Client: How can a nanobody satisfy a site where positively charged arginines crowd against exposed hydrophobic side chains? My target is the plasmid stabilization system protein ParE from Spirosoma.

Target: MDYTIAWSDEAKENYRLIALYLLDAFGFSVADKFTDTINSKLRILETMPFIGRRLDNLTAVRKLPLQPYNIIYYAVIERQVIVLNILDSRKIVVS

Starting nanobody: QVQLQESGGGLVQAGGSLRLSCAASGTTIKYNDAGWYRQAPGKEREFVATIEGDGTLNYADSVKGRFTISRDNAKNTVYLQMNSLKPEDTAVYYCAVEDPSYDSGSDDNFYWGQGTQVTVSS

Predicted structure:
């Protein structure tokens, strides 16, 4: 059985905010491609949950790039991949 | 240049055993995540077993108790001991080793081998 994807409330909110920003600034095609890219990455995690690199300071947390500037932060707990956040890599991250 | 060379695959009867080897050159496996993955015809590639840089082991439920991942840092080699093989284990098996120079801007954080065929007959 594959892993299941779960989302934190913060990740859902940030995903929505990024998608809305892209739609407003660059139009539907750009926002739609962002959504497709996320879904593609999450499908990979359903069968290969350990492919993301662990954070040096938070080793329970893994990251997976979401080009061009975003990063998916997630944890693997039991049979779930929990999307913890989606953040712009150009911003200061925790620590 | 980084190269991963898998070996040890082949044809085996159900209930048999195989040992896969993945010899790395051009990179080191010490302190880096490594693992075995497999892809059966018509299916997505899936993880089989991983050994993390700190020694943490993870196994797919379908192989727990039958497969063992290990590494030999002196030989720069990752192993997969496969016991009690089933026809459902038939796949191309791939070795993957973490790219130590990987940064957050890259889509590919692993080097991959070319694969070795494992075929388990009834």
């Amino acid at each position: 059985m594959d892993y299941t994807i779960a989302w934190s409330d913060e990740a859902k909110e940030n995903y929505r905010l990024i998608a809305l920003y892209l739609l407003d600034a660059f139009g539907f095609s750009v926002a739609d491609k962002f959504t497709d890219t996320i879904n593609s990455k999450l499908r990979i995690l359903e069968t290969m949950p350990f492919i993301g690199r662990r954070l040096d300071n938070l080793t329970a947390v893994r990251k997976l790039p979401l080009q061009p500037y975003n990063i998916i932060y997630y944890a693997v707990i039991e049979r779930q991949v929990i999307v913890l956040n989606i953040l712009d890599s150009r911003k200061i991250v925790v620590s | 240049q980084v190269q991963l060379q898998e070996s040890g695959g082949g044809l085996v009867q159900a209930g048999g055993s195989l040992r896969l080897s993945c010899a790395a050159s051009g990179t080191t496996i010490k302190y880096n995540d490594a693992g075995w993955y497999r892809q059966a015809p018509g299916k997505e590639r899936e993880f089989v077993a991983t050994i993390e840089g700190d020694g943490t082991l993870n196994y797919a439920d379908s192989v727990k108790g039958r497969f063992t991942i290990s590494r030999d840092n002196a030989k720069n080699t990752v192993y997969l001991q496969m016991n009690s093989l089933k026809p459902e284990d038939t796949a191309v098996y791939y070795c993957a080793v973490e790219d130590p120079s990987y940064d957050s801007g890259s889509d590919d954080n692993f080097y991959w081998g070319q694969g070795t065929q494992v075929t388990v007959s009834s």

Consultant: It has to accommodate both chemistries at once. All structures and outcomes here are computed predictions, not measurements. Numbering runs sequentially along each chain, and residues are the binder's unless assigned to the target. Each candidate builds on the reference, the best design so far, and is judged against it.

Client: Could G53P/D99R give the binder a tighter hold?

Consultant: No, a far looser hold is predicted. G53 in CDR2 has no stable contact, and D99 in CDR3 only grazes target R53. The candidate has no reliable pose; proline may distort the loop, or the added arginine may repel the target's.

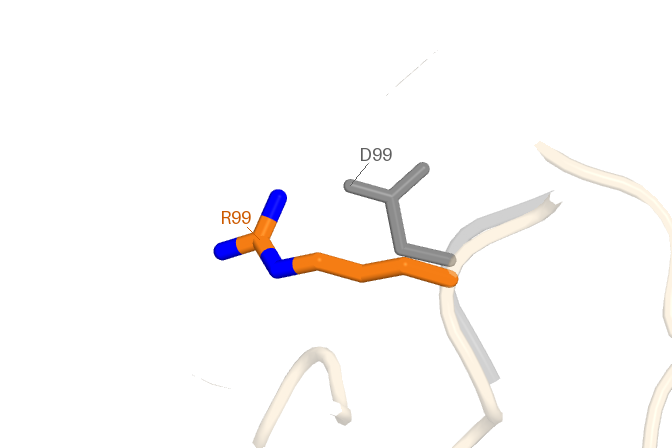
D99R overlaid on the reference pose, old side chain gray and new orange, with no target residue (blue in other close-ups) near enough to appear. In every panel, a dashed line is a polar contact in that particular model; some don't hold up in repeat predictions, and the text doesn't count them.

Client: Is T50Y/D54W harmful or helpful to the complex?

Consultant: Very harmful, by prediction. In CDR2, T50 brushes target F50 and D54 forms a salt bridge with target R54. No convincing complex emerges, perhaps because the edits remove that charge and add bulky rings.

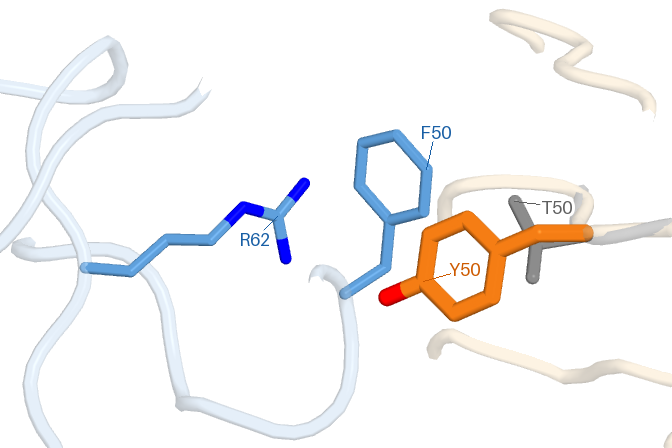
T50Y overlaid on the reference pose beside target F50 and R62.

Client: Could N58W/N109K weaken the interaction?

Consultant: Yes, a large weakening is expected. N58 in CDR2 rests against target F50, and N109 in CDR3 hydrogen-bonds to the backbone of target I51. The new placement is uncertain, but tryptophan may be too large, and lysine may suit this basic surface poorly.

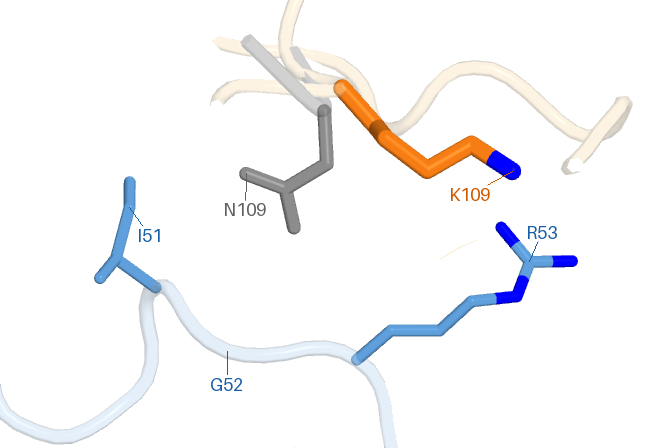
N109K overlaid on the reference pose near target I51, G52 and R53.

Client: Does Y31N/G105Y enhance binding?

Consultant: Yes, predicted binding improves, and this becomes the reference. Position 31 in CDR1 has no lasting contact before or after. In CDR3, Y105 keeps glycine's backbone hydrogen bond to target Q67. These contacts do not explain the gain.

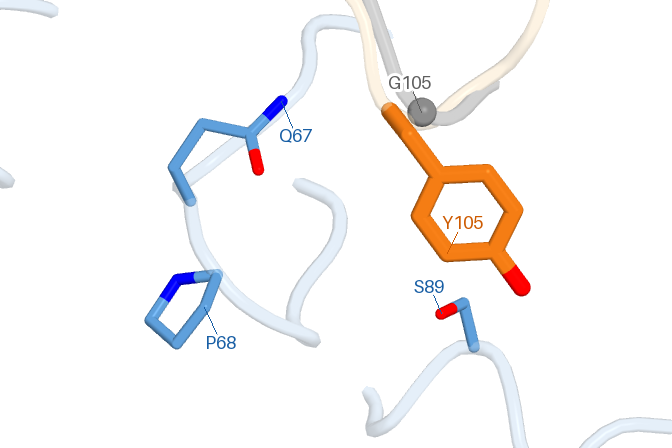
G105Y beside target Q67, P68 and S89.

Client: Is binding diminished with N58R/E98Y?

Consultant: Yes, greatly, in the model. N58 lies against target F50, while E98 in CDR3 pairs with target R53. Removing an acid and adding a base plausibly spoils the charge match, though there is no dependable pose to inspect.

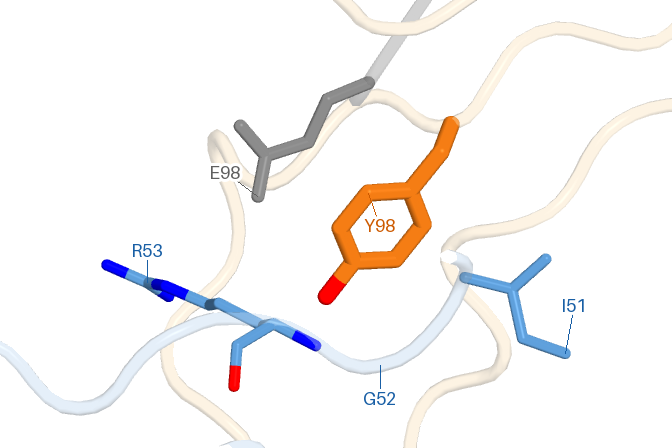
E98Y overlaid on the reference pose near target I51, G52 and R53.

Client: Could T50I/Y102F/Y105T tighten the hold?

Consultant: No, the computed hold is much looser. In the reference, T50 skims target F50, Y102 in CDR3 lies against target R53 and P65, and the Y105 backbone bonds to target Q67. The candidate cannot be placed reliably, and no single edit can be blamed.

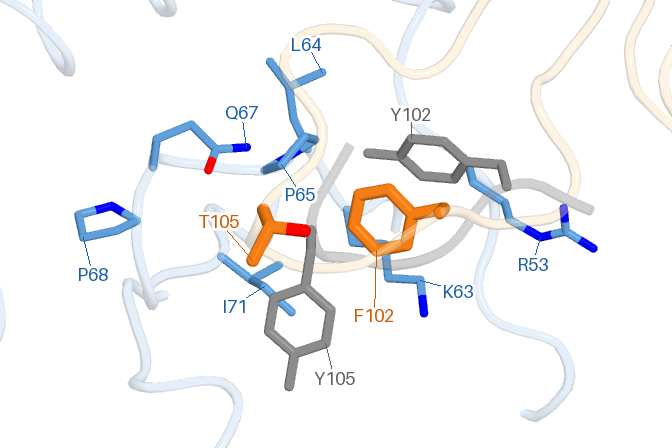
Y102F/Y105T overlaid on the reference pose near target R53, P65 and Q67.

Client: Is E52L/D107T harmful or helpful?

Consultant: It is predicted to be very harmful. E52 in CDR2 forms salt bridges with target R54 and R62, and D107 in CDR3 with K41 on a target helix. Neutral replacements cannot preserve these, which may be why no credible pose remains.

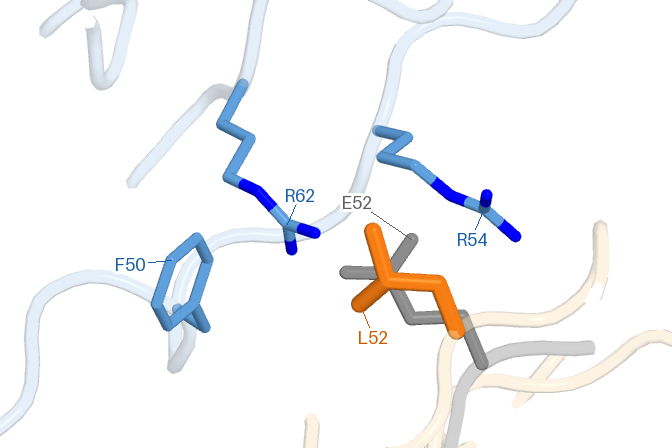
E52L overlaid on the reference pose beside target F50, R54 and R62.

Client: Could D54N/F110P weaken the interaction?

Consultant: Yes, the modelled interaction weakens. N54 loses the salt bridge to target R54, and E52 stops packing against that arginine. P110 in CDR3 still meets target I51, as phenylalanine does. Lost charge is a plausible cause, although proline may also strain the loop.

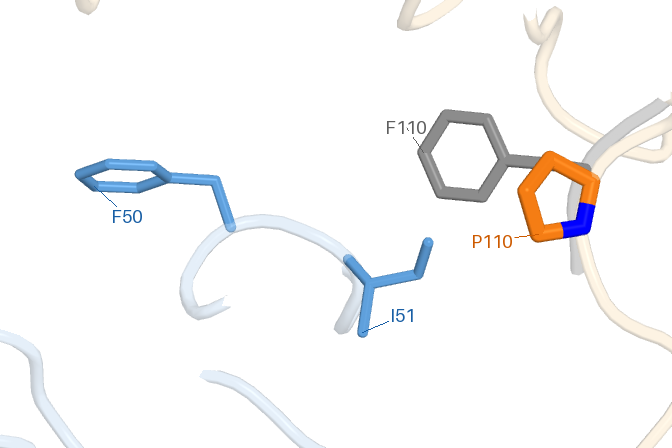
F110P beside target F50 and I51.

Client: Does E98I/Y105D enhance binding?

Consultant: No, it reduces predicted binding. I98 touches target R53 but gives up the salt bridge, D105 loses the backbone bond to target Q67, and D99 loses its own to target R53. New contacts from Y102, D107 and N109 to target K63, K41 and P65, respectively, apparently fail to compensate.

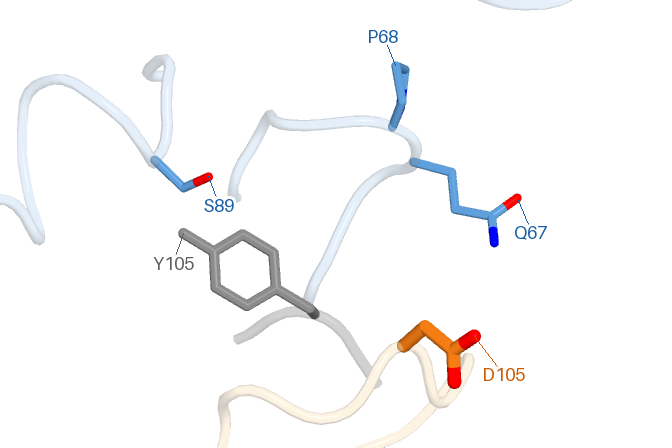
Y105D beside target Q67, P68 and S89.

Client: Is binding diminished with Y102F/F110N?

Consultant: No, computed binding is enhanced, making this the reference. F102 keeps target R53 and P65 and also reaches target K63, L64 and I71, suggesting that the ring settles better without its hydroxyl. N110 stays against target I51 and adds a hydrogen bond to its backbone. Backbone bonds also appear from P100 and S101 to target R53, and from D107 to target K41. Neither edit earns sole credit, especially since Y102F also appears in an earlier losing candidate.

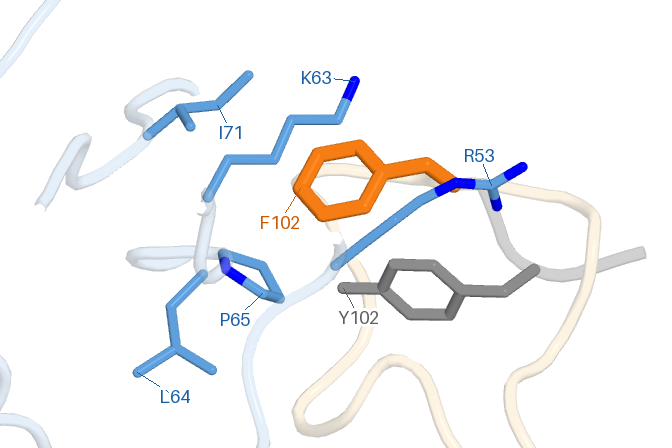
Y102F among target R53, K63, L64, P65 and I71.

Client: Could E52L/D99N/N109E give a tighter hold?

Consultant: No, a far looser one is expected, with no trustworthy pose. Leucine cannot keep E52's salt bridges to target R54 and R62, a likely cost. However, D99's backbone bond to target R53 and N109's glancing contacts around target I51 and P65 may also be disturbed.

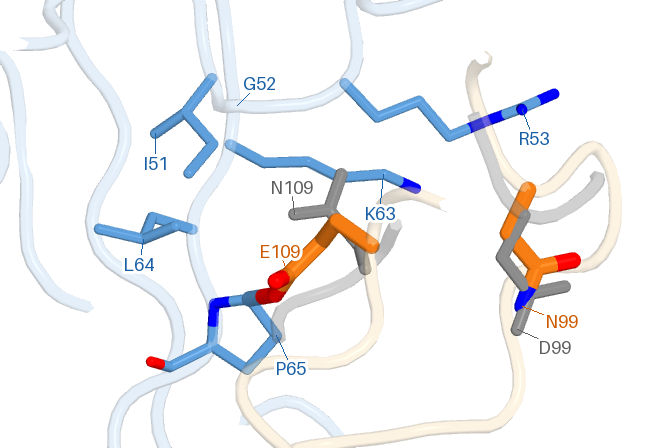
D99N/N109E overlaid on the reference pose near target I51, R53 and P65.

Client: Is P100D/D108M/N109E harmful or helpful?

Consultant: Very harmful, in the prediction. Within CDR3, M108 makes fuller contact with target P65, but D100 loses the backbone bond to target R53, E109 has no persistent contact, and D107's backbone releases target K41. Proline's rigidity may help organize this loop.

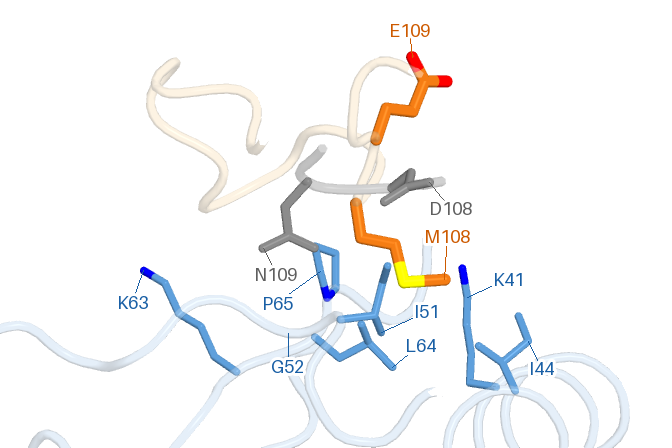
D108M/N109E near target K41, I51 and P65.

Client: Could G53T/N58I/F102A weaken the interaction?

Consultant: Yes, weakening is predicted. T53 still grazes target R54 and I58 still meets target F50, but A102 trades the ring's broad packing for a backbone bond to target R53. Despite some gains elsewhere, framework F47 loses target Y3 and P49, and D54 loses its salt bridge. The missing ring is my main suspect.

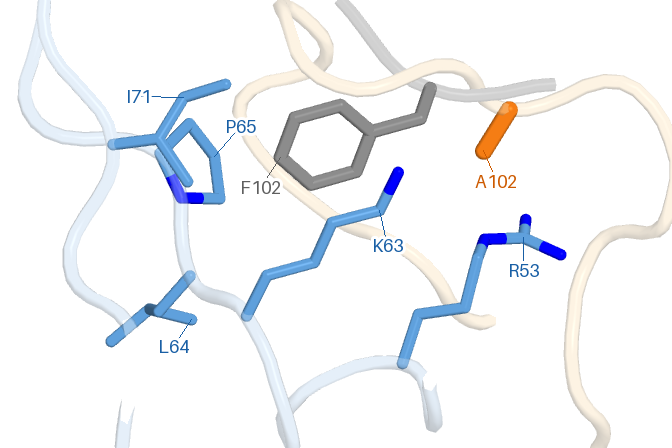
F102A among target R53, K63, L64, P65 and I71.

Client: Does S104A/N109E enhance binding?

Consultant: No, modelled binding falls sharply. S104 in CDR3 touches target Y69 and hydrogen-bonds to target S89 and the target's P68 backbone. Alanine, lacking the hydroxyl, simply rests against target I71. E109 presses against target L64 and P65, an awkward setting for a charge. D33's salt bridge to target R54 disappears, as do backbone bonds from S101 and D107. Either edit could be responsible.

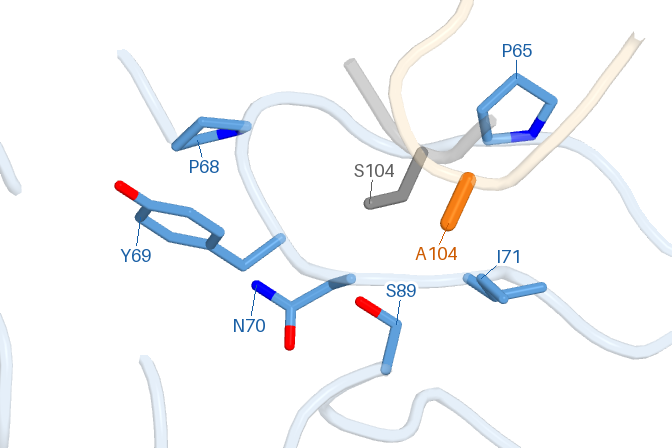
S104A near target P68, Y69, I71 and S89.

Client: Is binding diminished with S104T/Y105L/N109G?

Consultant: No, it is predicted to improve, and this becomes the reference. T104 loses target S89 but keeps target P68 and Y69 and adds target I71, consistent with having both a hydroxyl and a methyl. L105 retains target P68 while leaving target Y69. G109 only brushes target P65 and may let the loop adjust: D108 now meets target I51 and E98 packs against target R53, although S101 loses its backbone bond.

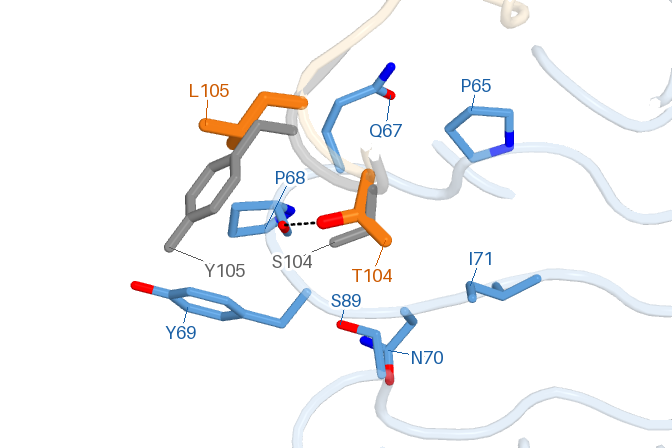
S104T/Y105L near target P68, Y69 and I71.

Client: Could E52D/S106D/D108V tighten the hold?

Consultant: No, the predicted hold is far looser, without a reliable pose. Aspartate keeps E52's charge but may be too short to bridge target R54 and R62. The other edits could upset S106's backbone bond to target Q67 or D108's contact with target I51.

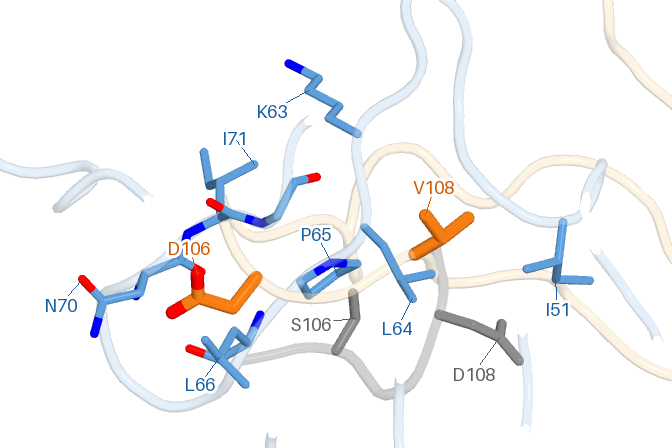
S106D/D108V overlaid on the reference pose near target I51, P65 and I71.

Client: Which design comes out best overall?

Consultant: The one carrying Y31N/Y102F/S104T/G105L/N109G/F110N. Its predicted binding is far better than the starting design's, and its interface is modelled with confidence.

Final sequence: QVQLQESGGGLVQAGGSLRLSCAASGTTIKNNDAGWYRQAPGKEREFVATIEGDGTLNYADSVKGRFTISRDNAKNTVYLQMNSLKPEDTAVYYCAVEDPSFDTLSDDGNYWGQGTQVTVSS

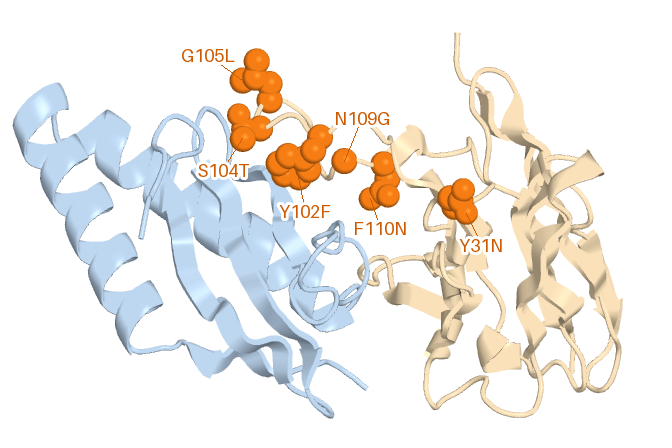
The final complex, with the target pale blue, the binder pale orange and side chains that differ from the start as orange spheres.

Client: What does this target want from a binder?

Consultant: The predictions favor acids facing its arginines: D33, E52 and D54 at target R54, E52 also at target R62, E98 at target R53, and D61 at target R79. Framework aromatics Y37, F47 and W112 cover the target's hydrophobic stretch from M48 to I51, though no candidate varies them.

In CDR3, they favor phenylalanine at 102, a small hydroxyl-bearing residue at 104, leucine at 105 against target P68, glycine at 109, and asparagine at 110 bonding to the target's I51 backbone. The loop should keep its backbone bonds to target K41, R53 and Q67.

They disfavor removing the salt-bridging acids, adding positive charge, placing bulky residues at 50 or 58, or putting either charge at 109. Because every candidate combines edits, each single-position preference remains an inference.